Biochemist: This site on the YhcG N-terminal domain-containing protein mixes aromatic and aliphatic side chains with polar and charged ones. A binder has to cover the greasy parts without burying polar groups that lack partners. We begin with a 66-residue minibinder of two helices.

The target is: MSLTKKHTEYINWVNELKTLIQRTQIKASISVNRELMSLYWTIGKSISEKVNTANWGSSVVEELSKDLKEEFPNQKGFSRSNLFSMKKWFEFYSQSEIDIEKIQQLVGQIPWGHNVVIISKSKNH

The starting binder is: MSAAERRREVRKAIRVLRKALRMPQEALAEALAGYGGSDDDEDRVEFLQRMIRITKSMIRKLQAQL

This is the structural model for those sequences.
Amino acid sequence: MSLTKKHTEYINWVNELKTLIQRTQIKASISVNRELMSLYWTIGKSISEKVNTANWGSSVVEELSKDLKEEFPNQKGFSRSNLFSMKKWFEFYSQSEIDIEKIQQLVGQIPWGHNVVIISKSKNH
Amino acid sequence: MSAAERRREVRKAIRVLRKALRMPQEALAEALAGYGGSDDDEDRVEFLQRMIRITKSMIRKLQAQL
Repeated sequence: MSLTKKHTEYINWVNELKTLIQRTQIKASISVNRELMSLYWTIGKSISEKVNTANWGSSVVEELSKDLKEEFPNQKGFSRSNLFSMKKWFEFYSQSEIDIEKIQQLVGQIPWGHNVVIISKSKNH
Repeated sequence: MSAAERRREVRKAIRVLRKALRMPQEALAEALAGYGGSDDDEDRVEFLQRMIRITKSMIRKLQAQL
């Protein structure tokens, strides 16, 4: 497997995240706290998949932090440590024991939960 | 759904959310114990505090339904 293909895959992945972040910032004036937590959930999920399935060592999180800080210099939350916390957050709440759809029905709205609700509805019980 | 059945579902949701607080509370304690004042430390502490606050708010909303 060539180094160029792995490097290209990383570049494409980072560009997808940059696009998601930009779209979320455009919507931020509407529901900042809810959208920010949804964004962090999505970033954490994406990092978890790349680190756990693509065997990209811990350095990818540091590289991502640098790239995101460079693209969004006026935005807090993109430190290496915080990106790692987003990864852990996603992994913890993705456990099958958590019935997030039922919690959302009882509470109304979970700030990070519309992506999780979609997953729960696909299980349909 | 009966009132008793709804209260059972609400109590179950509270238990799940309290279990879900375990990770960010443990991580926050670790982050504060190792706090050096860097931007990374601040971001991590702030993120974990926000997770805890939101989860506790959901617990309070559920407790009010009992």

Structural biologist: Every structure here is a model, and every binding effect is predicted from it rather than measured. Each round is compared with the baseline, the best design so far. Swaps are always in the binder, and the residues they touch belong to the target.

Biochemist: What does Asp40→Glu + Arg44→Lys do?

Structural biologist: On the second helix, Asp40 forms a salt bridge with Lys69 and rests against Ser79, while Arg44 grazes Ser81, Asn82 and Ser85. The pair is expected to hurt. No reliable binding arrangement emerges. Both charges are preserved, so reach or shape may matter.

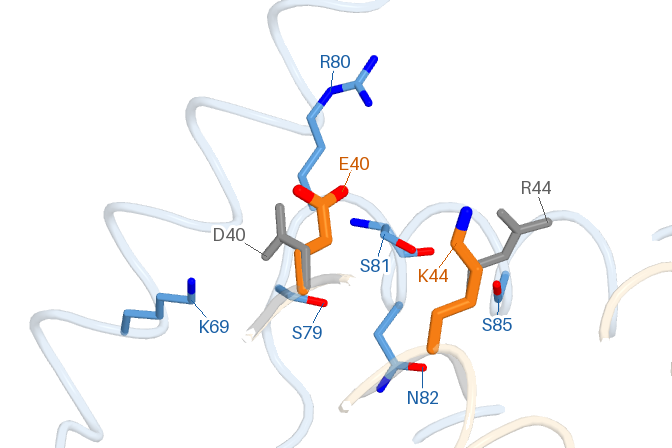
Asp40→Glu + Arg44→Lys overlaid on the baseline pose near target Lys69, Ser79 and Asn82, with old side chains gray, new ones orange and target residues blue. These views use one predicted model apiece and draw its polar contacts as dashes; the text counts only contacts that most of the models share.

Biochemist: And Arg6→His + Lys61→Gln?

Structural biologist: Arg6, on the first helix, brushes Leu106; Lys61, on the second, lies against Val107. This scores far above the start and becomes the baseline. The binder shifts: His6 hydrogen-bonds to Gln109, Gln61 touches Ile30 and Val107, and binder Arg15 pairs with target Glu97. Neutral side chains may suit these greasy surroundings, but neither swap is isolated.

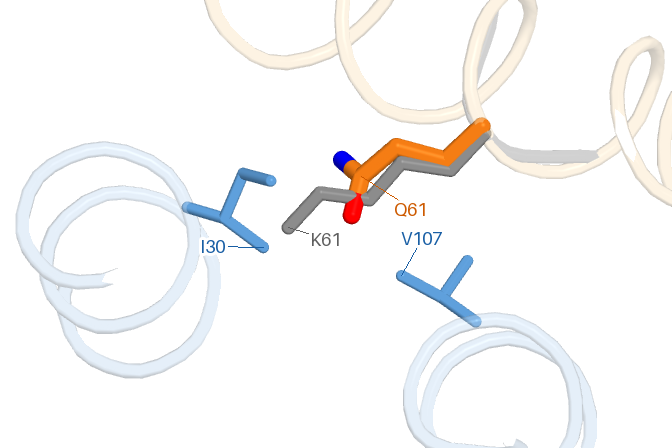
Lys61→Gln by target Ile30 and Val107, with the old binder overlaid on the new pose.

Biochemist: What about Arg44→Tyr + Gln65→Glu?

Structural biologist: Arg44 now hydrogen-bonds to Asn82, Ser85 and the backbone of Ser81, and Gln65 to the backbone of Leu106. The variant badly underperforms in silico. Its placement is uncertain. Tyrosine may crowd the polar patch, and glutamate cannot donate a hydrogen bond to a backbone carbonyl.

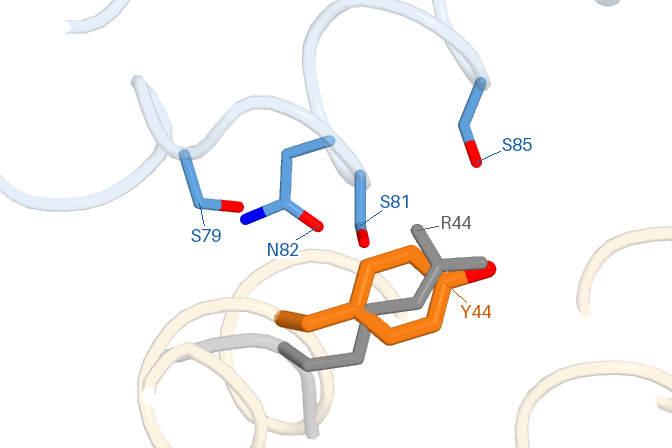
Arg44→Tyr overlaid on the baseline pose near target Ser81, Asn82 and Ser85.

Biochemist: Take Glu46→Leu + Leu62→Ile.

Structural biologist: Glu46 makes a salt bridge with Lys76, and Leu62 nestles against Leu106 and Val107. The change is computed to be strongly unfavorable. There is no dependable model of the complex, but leucine cannot keep the charge pair, and isoleucine's branching could disturb the packing.

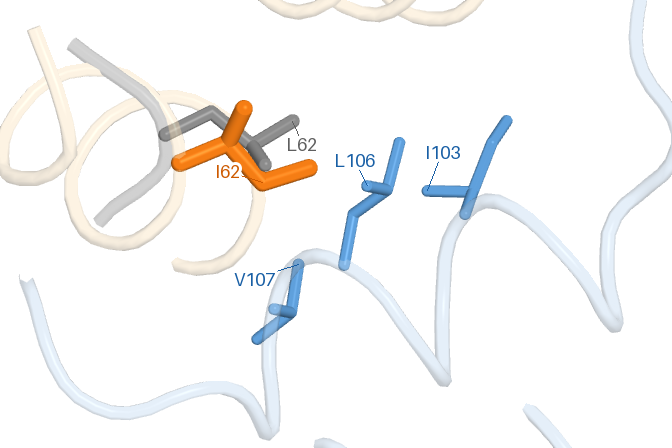
Leu62→Ile overlaid on the baseline pose near target Leu106 and Val107.

Biochemist: How does Ala13→Glu + Arg15→Ile fare?

Structural biologist: Ala13 skims Ile98, Ile103 and Leu106, while Arg15 pairs with Glu97. It scores below the baseline. The binder moves, Glu13 meets Lys102, and Ile15 finds no lasting partner. Losing the salt bridge or putting charge beside hydrophobic residues could explain it.

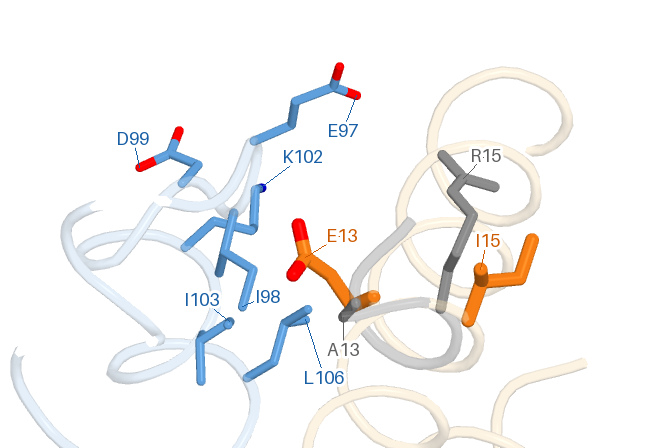
Ala13→Glu + Arg15→Ile near target Glu97, Lys102 and Ile103.

Biochemist: What happens with Ala20→Phe?

Structural biologist: Ala20, on the first helix, sits against Phe92 and Tyr93. The swap is expected to help, and it joins the baseline. Phe20 keeps those neighbors and reaches Trp89, while binder Val16 and Met23 gain contact with target Phe92. The ring probably fills space among the aromatics that a methyl group leaves open.

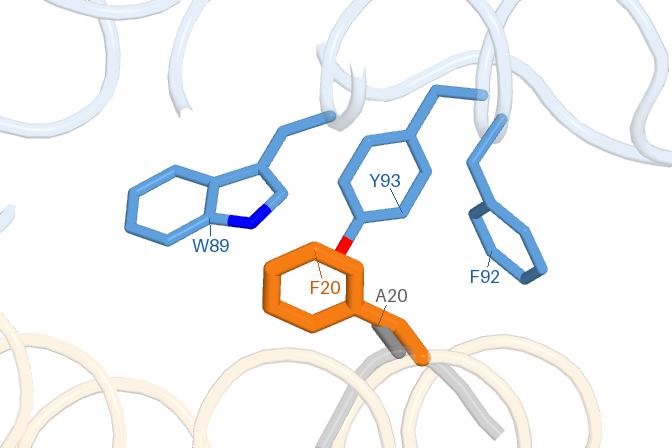
Ala20→Phe among target Trp89, Phe92 and Tyr93.

Biochemist: And Arg50→Asn?

Structural biologist: Arg50, midway along the second helix, leans on Leu36. This variant scores far below the baseline. Asn50 makes no consistent contact. It is probably too short to replace arginine's long stem, and it favors helices less.

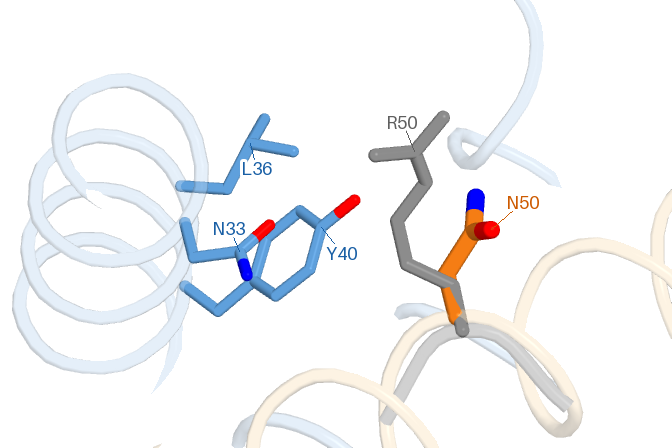
Arg50→Asn near target Asn33, Leu36 and Tyr40.

Biochemist: What about Arg50→Gln + Met58→Gln?

Structural biologist: Besides Arg50 on Leu36, this involves Met58, which lies against Met37 and Val107. The combination is expected to hurt considerably. Gln50 only skims Leu36 and its neighbors, and Gln58 brushes Ile103, Gln104 and Val107. The asparagine result makes losing Arg50 a plausible cause.

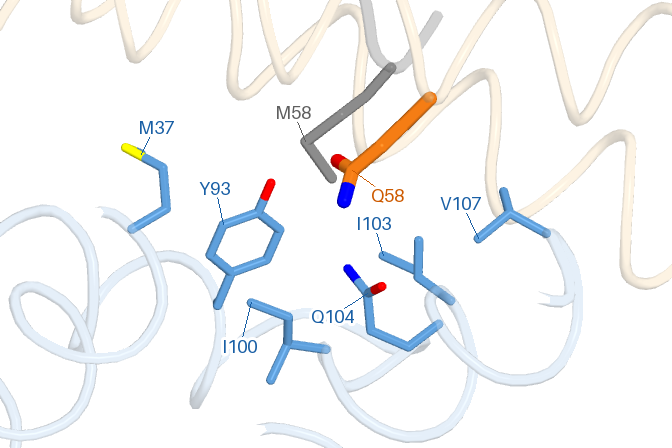
Met58→Gln near target Met37, Gln104 and Val107.

Biochemist: Consider Phe20→Ala + Gln61→Glu.

Structural biologist: Phe20 touches Trp89, Phe92 and Tyr93; Gln61 touches Val107. Together the swaps are computed to be unfavorable. Glu61 gains a salt bridge with Arg34, but Ala20 no longer reaches Trp89. The charge pair apparently fails to make up for the missing ring.

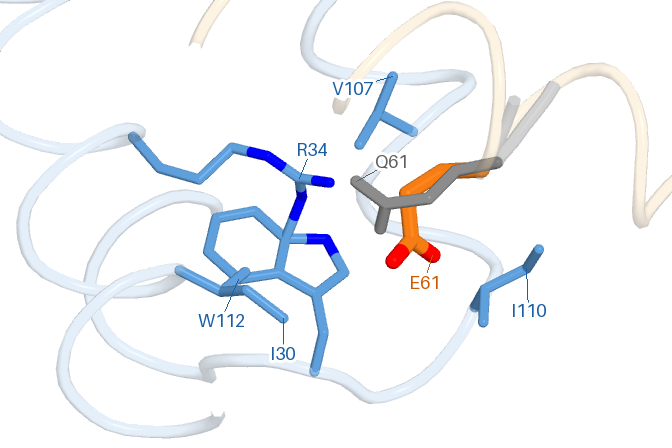
Gln61→Glu near target Arg34 and Val107.

Biochemist: What does Phe47→His + Arg50→Lys give?

Structural biologist: Phe47, on the second helix, nestles among Tyr40, Asn82, Met86 and Trp89, with Arg50 on Leu36. The result scores well below the baseline, by a large margin. No trustworthy pose appears. Histidine may be too polar for that largely hydrophobic pocket, though lysine could share the blame.

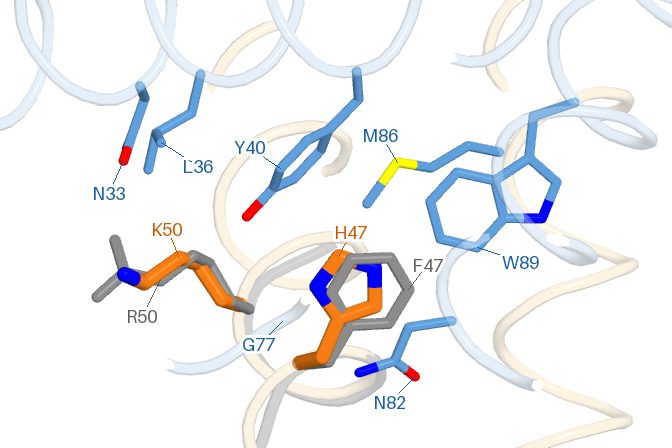
Phe47→His + Arg50→Lys overlaid on the baseline pose near target Leu36, Tyr40, Met86 and Trp89.

Biochemist: And Phe20→Ile?

Structural biologist: Phe20 spans Trp89, Phe92 and Tyr93. Isoleucine greatly underperforms it in silico. Ile20 misses Trp89, and binder Ala13 and Val16 lose contacts. Hydrophobicity alone seems insufficient: a side chain branched near the backbone may fit awkwardly where a flat ring fits well.

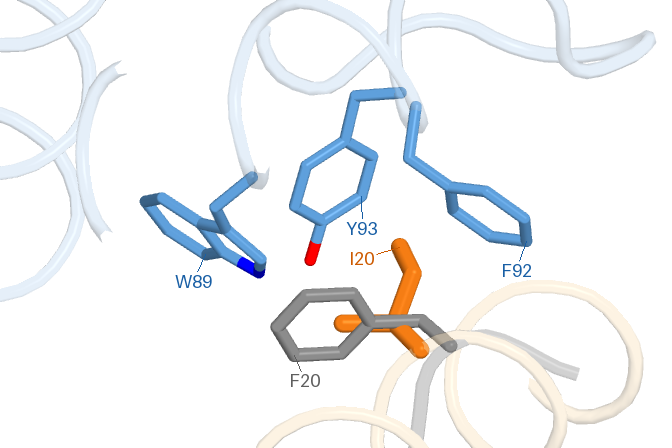
Phe20→Ile beside target Trp89, Phe92 and Tyr93.

Biochemist: How about His6→Arg + Arg44→His?

Structural biologist: His6 now only brushes Leu106 and Gln109, while Arg44 hydrogen-bonds to Ser81, Asn82 and Ser85. The variant scores about level with the baseline, which stays. Arg6 bonds to Gln109. His44 keeps the Ser81 contact and Asn82 bond, and binder Asp43 gains a bond to the target's Ser79 backbone. Gains and losses may cancel.

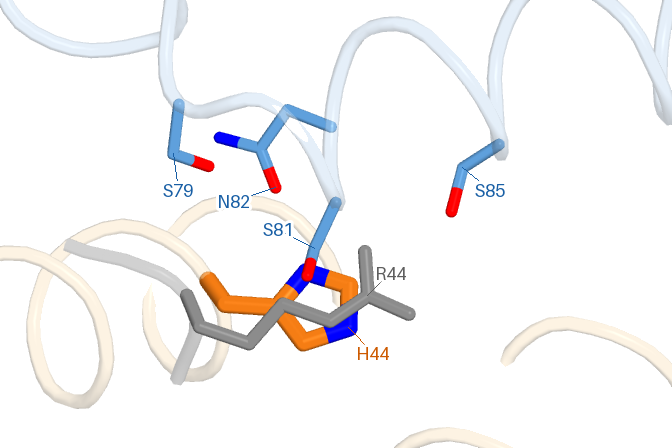
Arg44→His near target Ser79, Ser81, Asn82 and Ser85.

Biochemist: Take Phe20→Ile + Leu62→Val.

Structural biologist: Phe20 sits in the aromatic cluster, and Leu62 covers Leu106 and Val107. These swaps are computed to be very unfavorable. Ile20 touches Trp89 and Tyr93 but misses Phe92, and Val62 loses Leu106. Isoleucine again covers only part of the cluster, so valine's share of the cost is unclear.

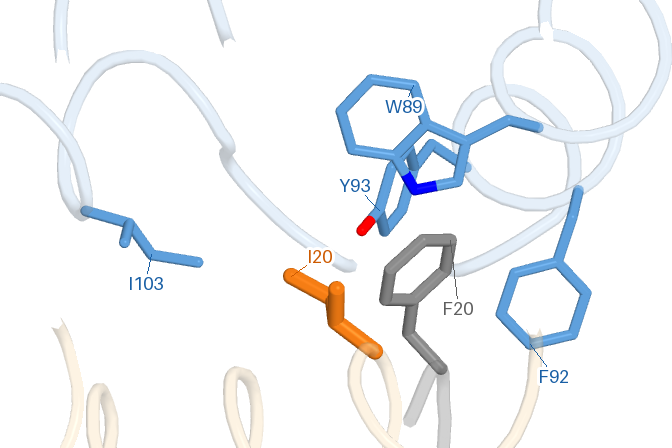
Phe20→Ile near target Trp89, Phe92 and Tyr93.

Biochemist: What about Leu17→Phe + Phe47→Met?

Structural biologist: Leu17 rests on Tyr93 and Ile103, and Phe47 occupies the pocket by Tyr40, Met86 and Trp89. The pair is expected to hurt severely. The binder cannot be placed with confidence. A ring may be too bulky at 17, or methionine too flexible at 47.

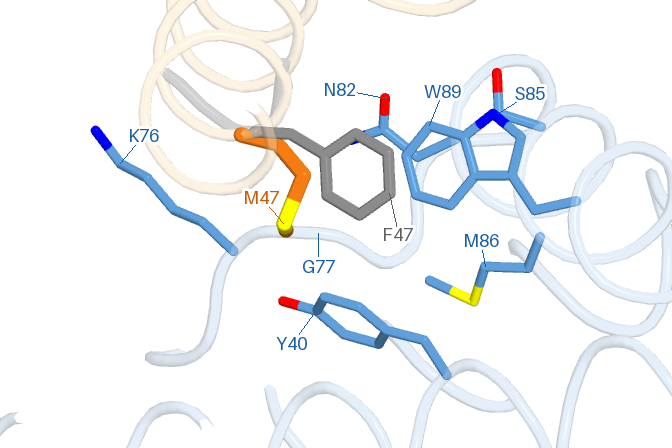
Phe47→Met overlaid on the baseline pose near target Tyr40, Met86 and Trp89.

Biochemist: And Lys12→Glu + Arg44→Ala?

Structural biologist: Lys12 lies along Glu97 and Ile98, and Arg44 bonds to the patch around Asn82. This scores far below the baseline. Glu12 has no stable partner, Ala44 merely grazes Ser81 and Asn82, and binder Arg15 loses its salt bridge. Target Glu97 probably repels the new glutamate, and alanine's side chain cannot hydrogen-bond.

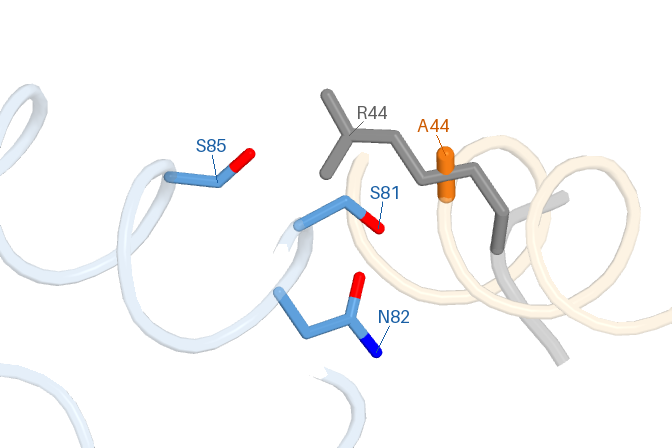
Arg44→Ala near target Ser81, Asn82 and Ser85.

Biochemist: What does Pro24→Val + Arg44→His do?

Structural biologist: Pro24, on the first helix, hardly reaches Trp89; Arg44 bonds to Ser81, Asn82 and Ser85. The variant outperforms the baseline in silico and replaces it. Val24 settles against Trp89, His44 touches Ser81 and bonds to Asn82, and binder Asp40 and Asp43 gain contact with target Ser79. Since His44 appeared in a level result, valine's packing may be the difference, but that variant also changed position 6.

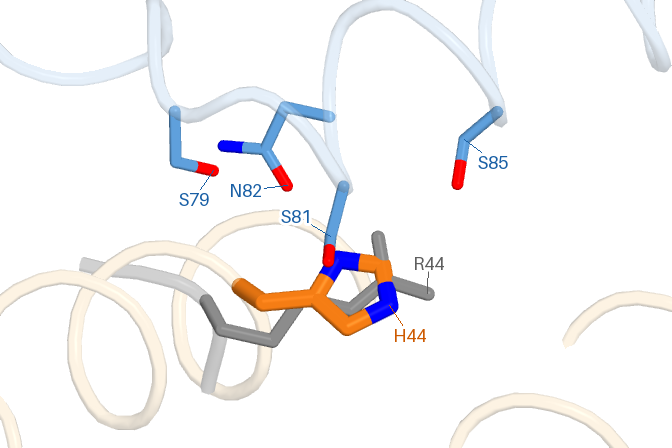
Arg44→His beside target Ser79, Ser81 and Asn82.

Biochemist: How does Val10→Gln + Glu42→Asp fare?

Structural biologist: Val10 skims Leu106, and Glu42 skims Lys76. The swaps are expected to make no real difference and are not kept. Gln10 still brushes Leu106, while Asp42 has no regular partner. Both positions seem peripheral.

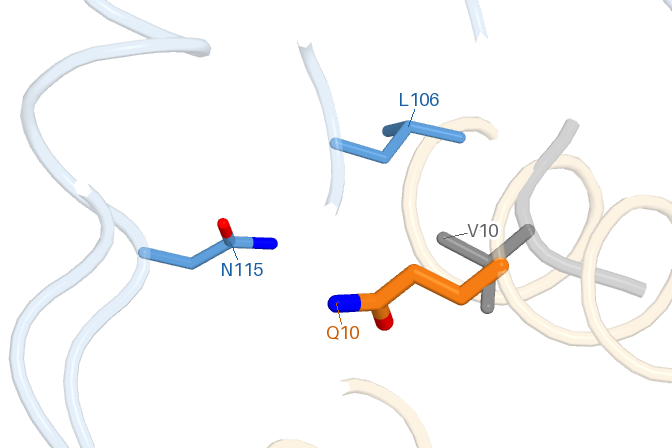
Val10→Gln near target Leu106 and Asn115.

Biochemist: Consider Ser2→Asp + Met58→Gln.

Structural biologist: Ser2, in the binder's opening loop, has no lasting target contact; Met58 lies against Met37 and Val107. This is computed to be favorable and becomes the baseline. Gln58 keeps Val107 and hydrogen-bonds to Gln104, an amide meeting an amide. Asp2 stays clear of the target but might stabilize the helix's start, so credit is uncertain. The earlier Gln58 variant probably suffered from losing Arg50.

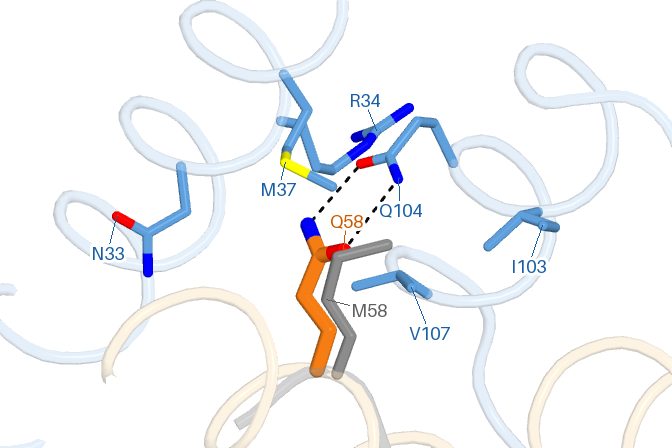
Met58→Gln near target Met37, Gln104 and Val107.

Biochemist: And His44→Phe?

Structural biologist: His44 rests on Ser81 and hydrogen-bonds to Asn82. Phenylalanine scores far below it. No convincing pose remains, so the reason is an inference: a nonpolar ring cannot keep the hydrogen bond and may crowd the polar patch.

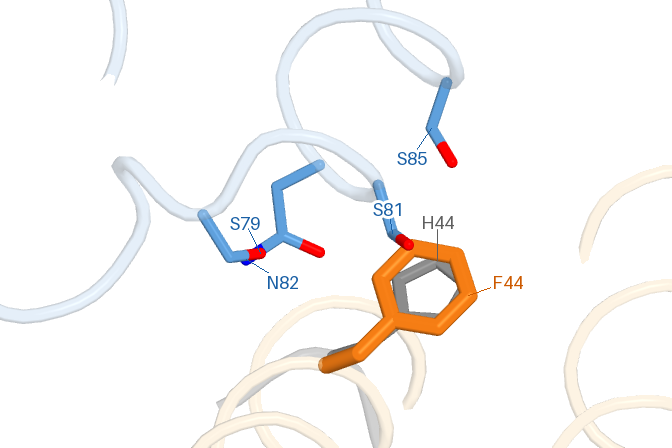
His44→Phe overlaid on the baseline pose near target Ser81, Asn82 and Ser85.

Biochemist: Which design comes out best overall?

Structural biologist: The one carrying Ser2→Asp + Arg6→His + Ala20→Phe + Pro24→Val + Arg44→His + Met58→Gln + Lys61→Gln. It scores far above the start, with a confidently predicted interface.

Its sequence is: MDAAEHRREVRKAIRVLRKFLRMVQEALAEALAGYGGSDDDEDHVEFLQRMIRITKSQIRQLQAQL

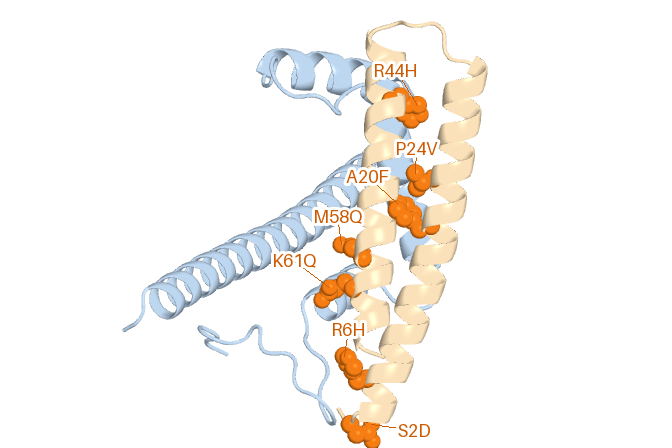
The final complex, with the target pale blue, the binder pale orange and side chains that differ from the start as orange spheres.

Biochemist: So what does this target want from a binder?

Structural biologist: The predictions favor a hydrophobic center with well-matched polar edges. On the binder's first helix, Phe20 covers target Trp89, Phe92 and Tyr93, supported by binder Val16, Leu17, Met23 and Val24. On the second, Phe47 fills the pocket by target Tyr40, Met86 and Trp89, and Leu62 covers target Leu106 and Val107, though 47 and 62 were only changed alongside other positions.

At the edges, the models favor binder Lys12 and Arg15 near target Glu97, and binder Asp40 and Glu46 opposite target Lys69 and Lys76. Binder Asp43 and a histidine or arginine at 44 supply hydrogen bonds around target Asn82. Binder glutamines at 58, 61 and 65 suit the stretch from target Gln104 to Gln109.

The clearest things to avoid, each predicted from a single swap, are isoleucine at 20, phenylalanine at 44 and asparagine at 50, where every variant lacking arginine scores far lower. Paired swaps also argue, less firmly, against acid at 12 or 65, losing the edge salt bridges, and replacing Phe47 or Leu62.